Designing a minibinder for a phage baseplate wedge protein

The target, a baseplate wedge protein from an unclassified Caudoviricetes phage: MFERFFKMSLLNDTFDDSGYGHEDFKTVIEDHLPILSRADNIDQVINVAPIDAARWEYDFSGLLRFLGVQPQYHWATMRVNGLRSADEYRSDLIQIKIPSKEVIDRLYNYYNTVIRKSAG

The starting minibinder, 92 residues long: DIEDLIRELRNSTNEADAIEAYRRILRAALRRIDDDDDDDDDDDDDDDRRRRRRRRRRRRLRRIRRGLWPMLERVIYRLRNENDSSFFFDND

Computed backbone of the complex, before any changes:
């Protein structure tokens, strides 16, 4: 299954797992934070055991990988939890809000349909 | 003092104290990394340089955590075995 997922990504010639990390998309996430933070757009609140939270002190991306959150959703998840970077994570925060993947994906599709990208 | 905090971690009598000592060690180590970077970098007028500094900070922190985490694991393992024993023997 894992290998099939990677093969499908290559075969479709769509390579956009880095696209969720573009600064322009981060602006879209920022503009829609109130929507992403609504209770009906939070898929799950994960209660992290204190030792697991301490393991990932100052490394929110590491915590999110540990919780099974795919990398493309890390930025939106950080922002919904009030963090501006992975190194702002403090293990006092043990209730982790996981925003809806469907809403994030819908925002990304919107971003892609209006993208104007200048060549560097 | 990081040495004192390491001693506190080793000698912790409950998980909350162990976790707090671990957190304080990480915070103290991070503060030293930030102080060293500030001394070498008076002016940051380049976004690429700022991104490189952030990546270095993450690598240094990961290295510190890799060395420190096994110490916390041993303490937590010890404390959980002690608590399990105490729990089972309280019925006598």
């Amino acid at each position: 299954m894992f290998e099939r997922f990677f093969k499908m990504s290559l075969l479709n010639d769509t390579f956009d797992d880095s696209g969720y990390g573009h600064e322009d998309f981060k602006t879209v996430i920022e503009d829609h934070l109130p929507i992403l933070s609504r209770a009906d757009n939070i898929d799950q609140v994960i209660n992290v055991a204190p030792i697991d939270a301490a393991r990932w002190e100052y490394d929110f991306s590491g915590l999110l990988r540990f919780l099974g959150v795919q990398p493309q959703y890390h930025w939106a998840t950080m922002r919904v939890n009030g963090l501006r970077s992975a190194d702002e994570y403090r293990s006092d925060l043990i209730q982790i809000k996981i925003p809806s993947k469907e809403v994030i994906d819908r925002l990304y599709n919107y971003y892609n349909t209006v993208i104007r990208k200048s060549a560097g | 003092d990081i040495e004192d905090l390491i001693r506190e971690l080793r000698n912790s009598t409950n998980e909350a104290d162990a976790i707090e000592a671990y957190r304080r060690i990480l915070r103290a180590a991070l503060r030293r990394i930030d102080d060293d970077d500030d001394d070498d970098d008076d002016d940051d007028d380049d976004d690429d340089r700022r991104r490189r500094r952030r990546r270095r900070r993450r690598r240094r922190l990961r290295r510190i955590r890799r060395g420190l985490w096994p110490m916390l694991e041993r303490v937590i393992y010890r404390l959980r075995n002690e608590n399990d024993s105490s729990f089972f023997f309280d019925n006598d």

The target site combines helical residues (Pro50, Ile51, Ala54, Arg55, Trp56 and Asp87) with loop residues (Glu57, Tyr58, Asp59, Ser85, Arg90, Ser91 and Asp92), so nonpolar surface lies beside charged groups. The binder faces it with helices 2 and 3. All structures and binding effects here are computed, not measured. Each design is compared with the parent sequence, meaning the best one found up to that point.

1. Ile2Leu/Arg54His changes binder residues in helices 1 and 3, neither in steady contact with the target. The pair is predicted to leave binding about the same and is not kept. Leu2 makes no steady contact either, and His54 only grazes target Asp87, so the interface probably notices little.

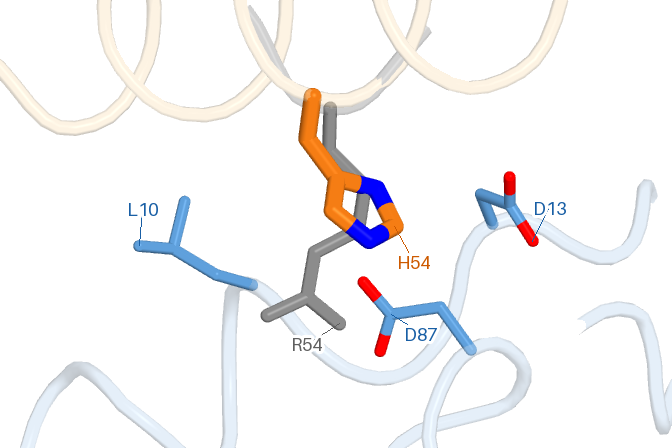
Arg54His near target Leu10, Asp13 and Asp87, with the old binder overlaid on the new pose, the old side chain gray, the new one orange and target residues blue. Throughout, dashed lines are the polar contacts of just the one model drawn; a bond that most other predictions lack is treated as absent in the text.

2. Arg23Ile replaces a helix 2 arginine that lies against target Glu57, forms salt bridges with Glu57 and Asp92, and hydrogen bonds to Ser91. Predicted binding is essentially unchanged, so the parent sequence stays. Ile23 rests against target Ala54 and Glu57, and binder Arg27 takes up a salt bridge with Glu57, while binder Arg65 loses its packing against target Asp59. The gains and losses may cancel.

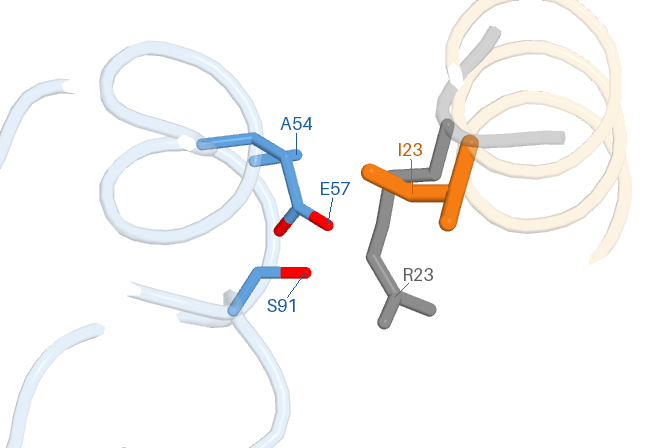
Arg23Ile with target Ala54, Glu57 and Ser91, the old binder overlaid on the new pose.

3. Arg54His/Arg58Leu replaces two helix 3 arginines that have no steady target partner. This is predicted to improve binding, and both substitutions are carried forward. His54 brushes target Asp87, and Leu58 lightly meets target Tyr58 and Asp59. Elsewhere, binder Arg51 gains a salt bridge with target Glu23, and binder Arg65 gains contact with target Trp56. Since His54 also appears in the neutral design 1, Leu58 is a plausible contributor, but it is not tested alone and the gain belongs to the pair.

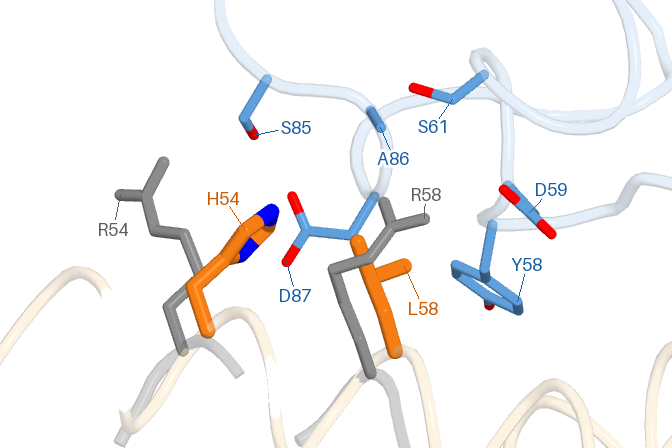
Arg54His/Arg58Leu with nearby target residues, including Tyr58, Asp59 and Asp87.

4. Leu61Met alters a helix 3 leucine seated against target Tyr58. The substitution is predicted to weaken binding and is dropped. Met61 still meets the tyrosine, and binder Tyr22 and Arg65 even gain hydrogen bonds to the target backbone at Ala54 and Arg55, respectively. The contacts do not explain the loss, though a flexible methionine may cost more to hold in place than leucine.

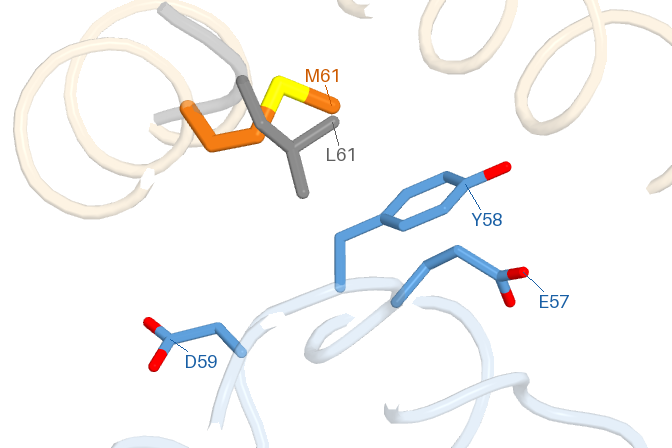
Leu61Met beside target Glu57, Tyr58 and Asp59.

5. Arg65Lys changes a helix 3 arginine that lies along target Arg55, Trp56 and Asp59 and forms a salt bridge with Asp59. Lysine is predicted to impair binding, so arginine stays. Lys65 trades those contacts for a hydrogen bond to the backbone of target Glu57. Binder Trp69 gains contact with target Ala54, but the salt bridge from binder Arg51 to target Glu23 goes. Positive charge alone seems insufficient, perhaps because a small amine cannot cover the surface that a broad, flat guanidinium group does.

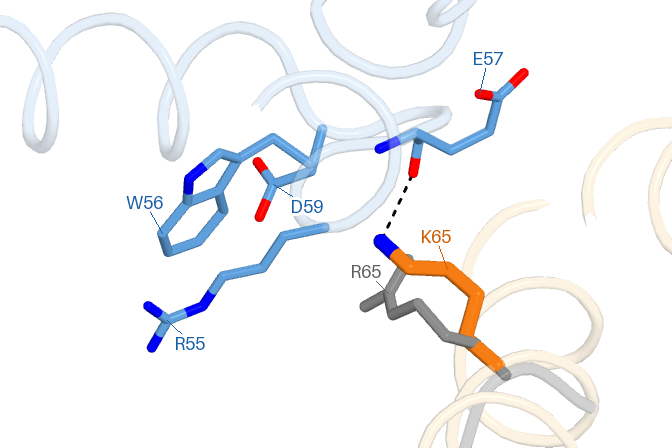
Arg65Lys with target Arg55, Trp56, Glu57 and Asp59, the old binder overlaid on the new pose.

6. Leu26Asp replaces a helix 2 leucine nestled against target Glu57 and Tyr58. It is predicted to weaken binding severely and is discarded. The binder can no longer be placed reliably, so there are no new contacts to read. A carboxylate here would probably face repulsion from target Glu57 while depriving the tyrosine ring of a nonpolar neighbor.

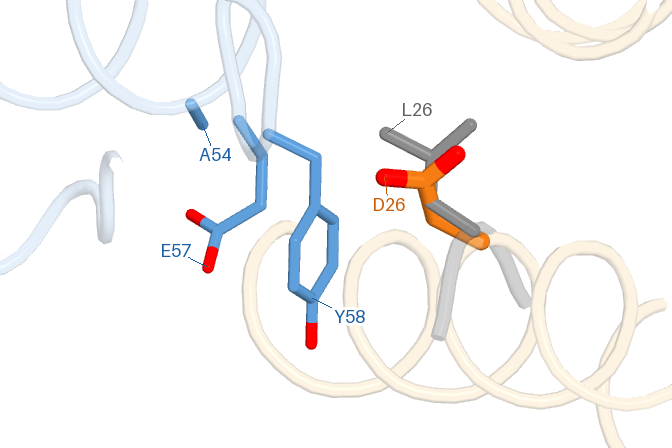
Leu26Asp superimposed on the parent pose, near target Ala54, Glu57 and Tyr58.

7. Arg65Asn puts a short amide in place of the arginine that spans target Arg55, Trp56 and Asp59. This is predicted to impair binding greatly, and the parent sequence stands. Asn65 hydrogen bonds to the target backbone at Arg55 and Glu57, but the packing and salt bridge are gone. Such bonds are probably poor compensation, since they largely replace ones made with water.

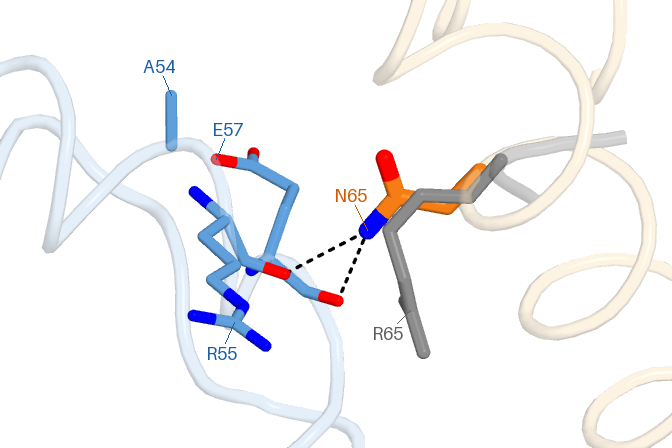
Arg65Asn with target Ala54, Arg55 and Glu57, the old binder overlaid on the new pose.

8. Tyr22Gln replaces a helix 2 tyrosine that covers target Ala54 and Arg55 and hydrogen bonds to the Arg55 backbone. Glutamine is predicted to weaken binding and is not adopted. It hydrogen bonds to the backbone of target Ala54, the binder shifts, and binder Arg51 loses its salt bridge with target Glu23. The aromatic ring likely helps seat the binder in a way a slim polar chain cannot.

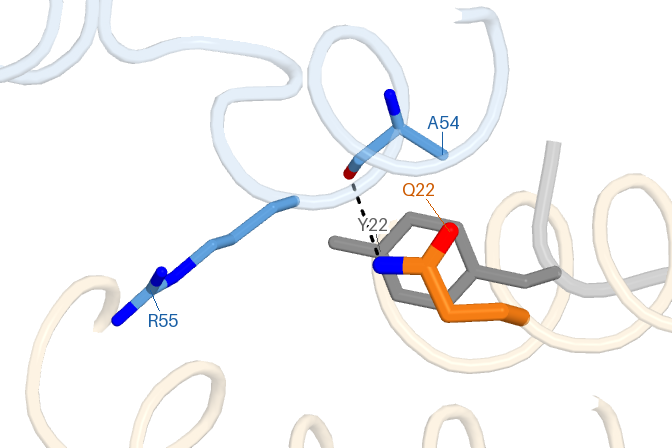
Tyr22Gln next to target Ala54 and Arg55.

9. Arg65Met offers a long, uncharged side chain where arginine contacts target Arg55, Trp56 and Asp59. Binding is predicted to hold about level, and the parent sequence keeps arginine. The binder repositions, with Met65 against target Glu57, binder Trp69 against target Ala54 and binder Leu72 against target Ile51. Binder Arg23 leaves target Glu57 for a salt bridge with Asp92, and binder Arg51 loses target Glu23. The Asp59 salt bridge thus appears dispensable if new packing makes up for it, which methionine seems to allow more fully than lysine or asparagine.

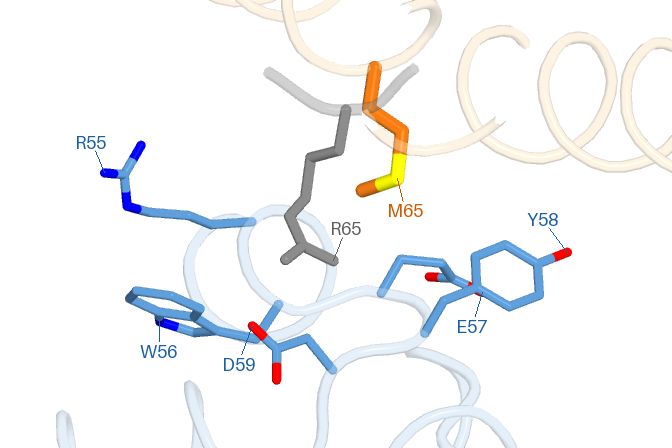
Arg65Met alongside target residues Arg55 through Asp59.

10. Arg23Ile returns, now with His54 and Leu58 in the binder. In this parent sequence, Arg23 lies against target Glu57, pairs with its charge and hydrogen bonds to target Ser91. The substitution is predicted to strengthen binding and is carried forward. Ile23 contacts target Ala54 and Glu57, while binder Arg27 bridges to Glu57 despite approaching the like charge of target Arg90. Isoleucine seems to supply nonpolar contact while its neighbor takes over the charge pairing. The difference from design 2 may be that Arg23 here has no bridge to target Asp92 to give up, and binder Arg65 loses no packing.

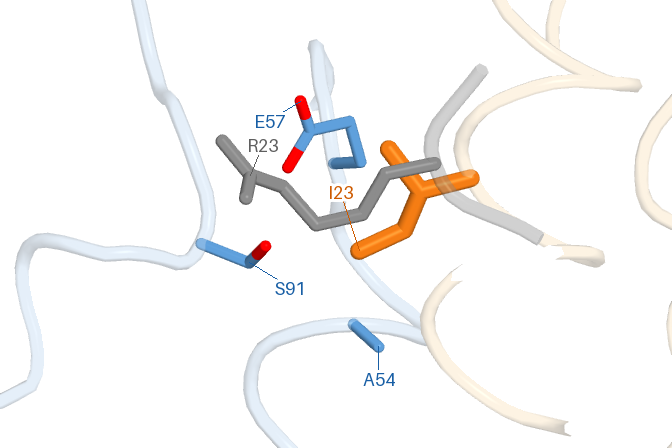
Arg23Ile beside target Ala54, Glu57 and Ser91.

11. Arg27Phe/Arg57Tyr exchanges two binder arginines for aromatics. In helix 2, Arg27 forms a salt bridge with target Glu57, touches and hydrogen bonds to Tyr58, and sits near Arg90; in helix 3, Arg57 pairs with target Asp87. Together the substitutions are predicted to impair binding severely, and neither is kept. No dependable pose emerges. Losing salt bridges on both helices is a likely cause, though the two effects cannot be separated.

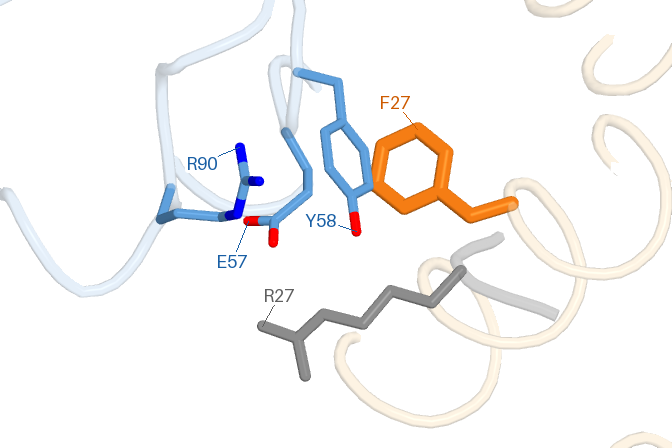
Arg27Phe superimposed on the parent pose, with target Glu57, Tyr58 and Arg90.

12. Leu58Val shortens a helix 3 residue that only skims target Tyr58 and Asp59. Valine is predicted to weaken binding greatly, so leucine remains. The variant has no trustworthy placement, and the light contacts of leucine do not explain so large a loss. Valine, branched at its beta carbon, is less favorable in a helix and might unsettle this one.

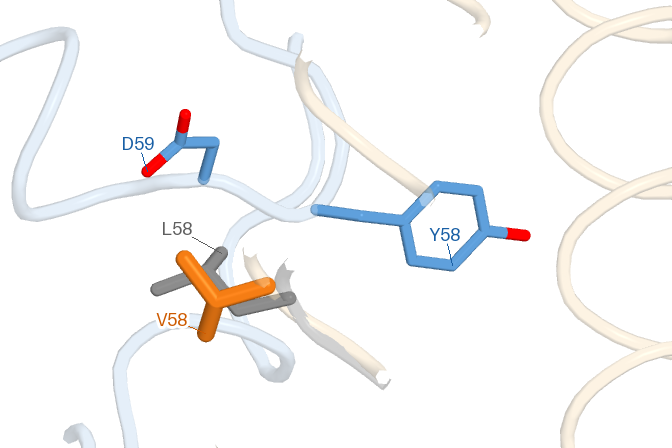
Leu58Val superimposed on the parent pose, by target Tyr58 and Asp59.

13. Leu30Val makes the same exchange in helix 2, where the leucine leans on target Tyr58. It is predicted to improve binding and joins the parent sequence. Val30 still touches the tyrosine, and the pose adjusts: binder Arg27 gains a salt bridge with target Asp92, and binder Leu58 settles against target Asp87. Arg27 gives up its hydrogen bond to target Tyr58, while binder Arg62 loses both a salt bridge with target Asp59 and its like-charge proximity to binder Arg65. The smaller side chain may let the helices sit more favorably overall.

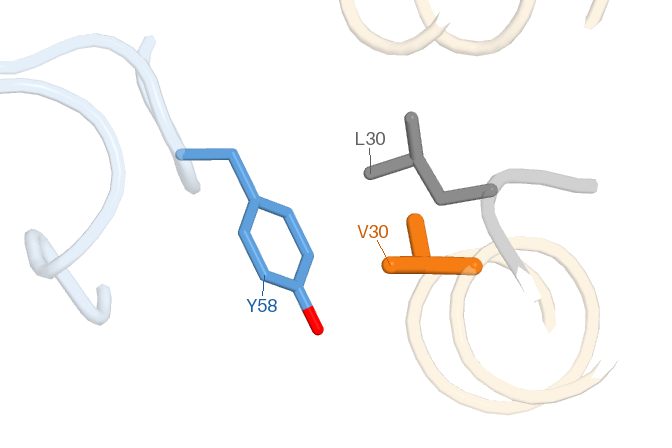
Leu30Val next to target Tyr58.

14. Arg27Gln replaces the binder arginine that now bridges target Glu57 and Asp92 and rests against Tyr58 and Arg90. The change is predicted to impair binding sharply and is rejected. Gln27 retains only the Tyr58 contact. Pairing with the target acids probably outweighs any repulsion from Arg90, which is also consistent with design 11.

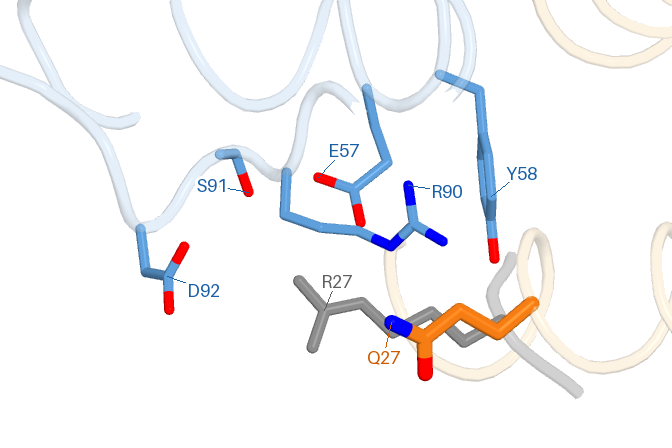
Arg27Gln among target Glu57, Tyr58, Arg90, Ser91 and Asp92.

15. Ile23Trp/Trp69Gln changes the helix 2 isoleucine on target Ala54 and Glu57 and the helix 3 tryptophan on target Ile51 and Arg55. The combination is predicted to weaken binding drastically and is set aside. The complex cannot be modelled with confidence. Tryptophan may be too bulky at position 23, or glutamine may leave target Ile51 poorly covered, or both.

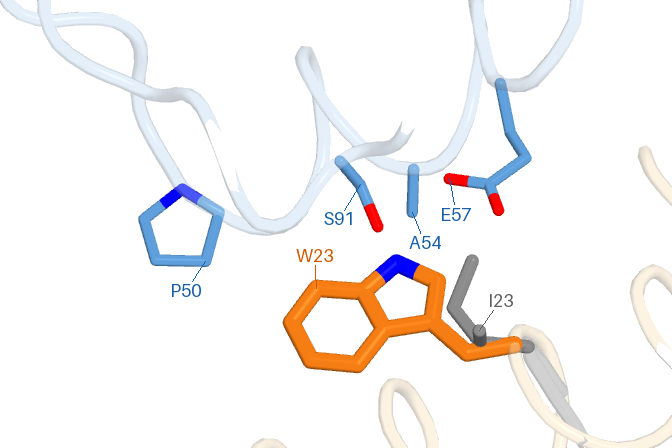
Ile23Trp superimposed on the parent pose, with target Pro50, Ala54, Glu57 and Ser91.

16. Asp47Glu lengthens an acidic helix 3 residue with no lasting target contact. No appreciable change in binding is predicted, and aspartate stays. Glu47 finds no steady partner either, which probably explains why an extra methylene matters so little.

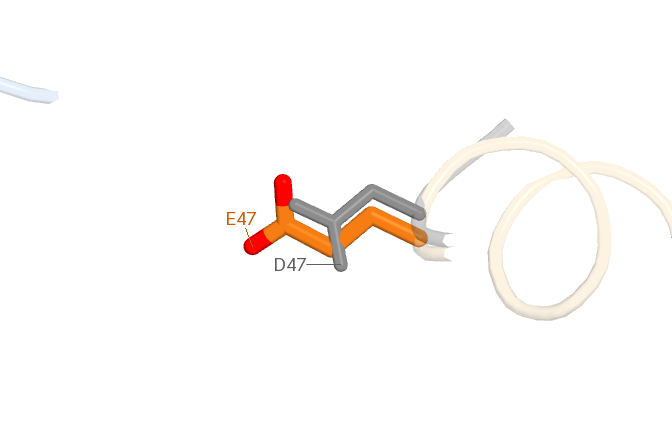
Asp47Glu, with no target residue near enough to draw.

The best overall is design 13, carrying Arg23Ile/Leu30Val/Arg54His/Arg58Leu. Together these are predicted to improve binding greatly over the start, and the interface is modelled with confidence.

Its sequence: DIEDLIRELRNSTNEADAIEAYIRILRAAVRRIDDDDDDDDDDDDDDDRRRRRHRRRLRRLRRIRRGLWPMLERVIYRLRNENDSSFFFDND

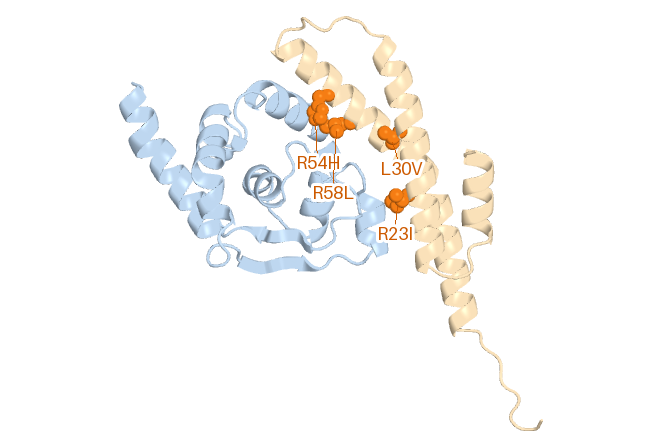
The whole final complex, with the target pale blue, the binder pale orange and the side chains that differ from the start as orange spheres.

For this target, the predictions favor a nonpolar face running from target Pro50 and Ile51 past Ala54 to Tyr58. Binder Ile19, Trp69 and Ile76 cover Ile51, though none is varied alone. Over target Ala54, they favor tyrosine at binder position 22 and, once His54 and Leu58 are present, isoleucine at 23. Around target Tyr58 they favor aliphatic side chains, with leucine at binder positions 26 and 61 and valine at 30.

They also favor arginines facing the target acids, most clearly binder Arg27 with target Glu57 and Asp92. Binder Arg57, not tested alone, pairs with target Asp87, where binder Leu58 also rests. Binder Arg65 pairs with target Asp59, although methionine does about as well in a shifted pose. In the binder, the predictions argue against aspartate at 26, glutamine at 22 or 27, valine at 58, methionine at 61, and lysine or asparagine at 65, as well as the pairs Arg27Phe/Arg57Tyr and Ile23Trp/Trp69Gln.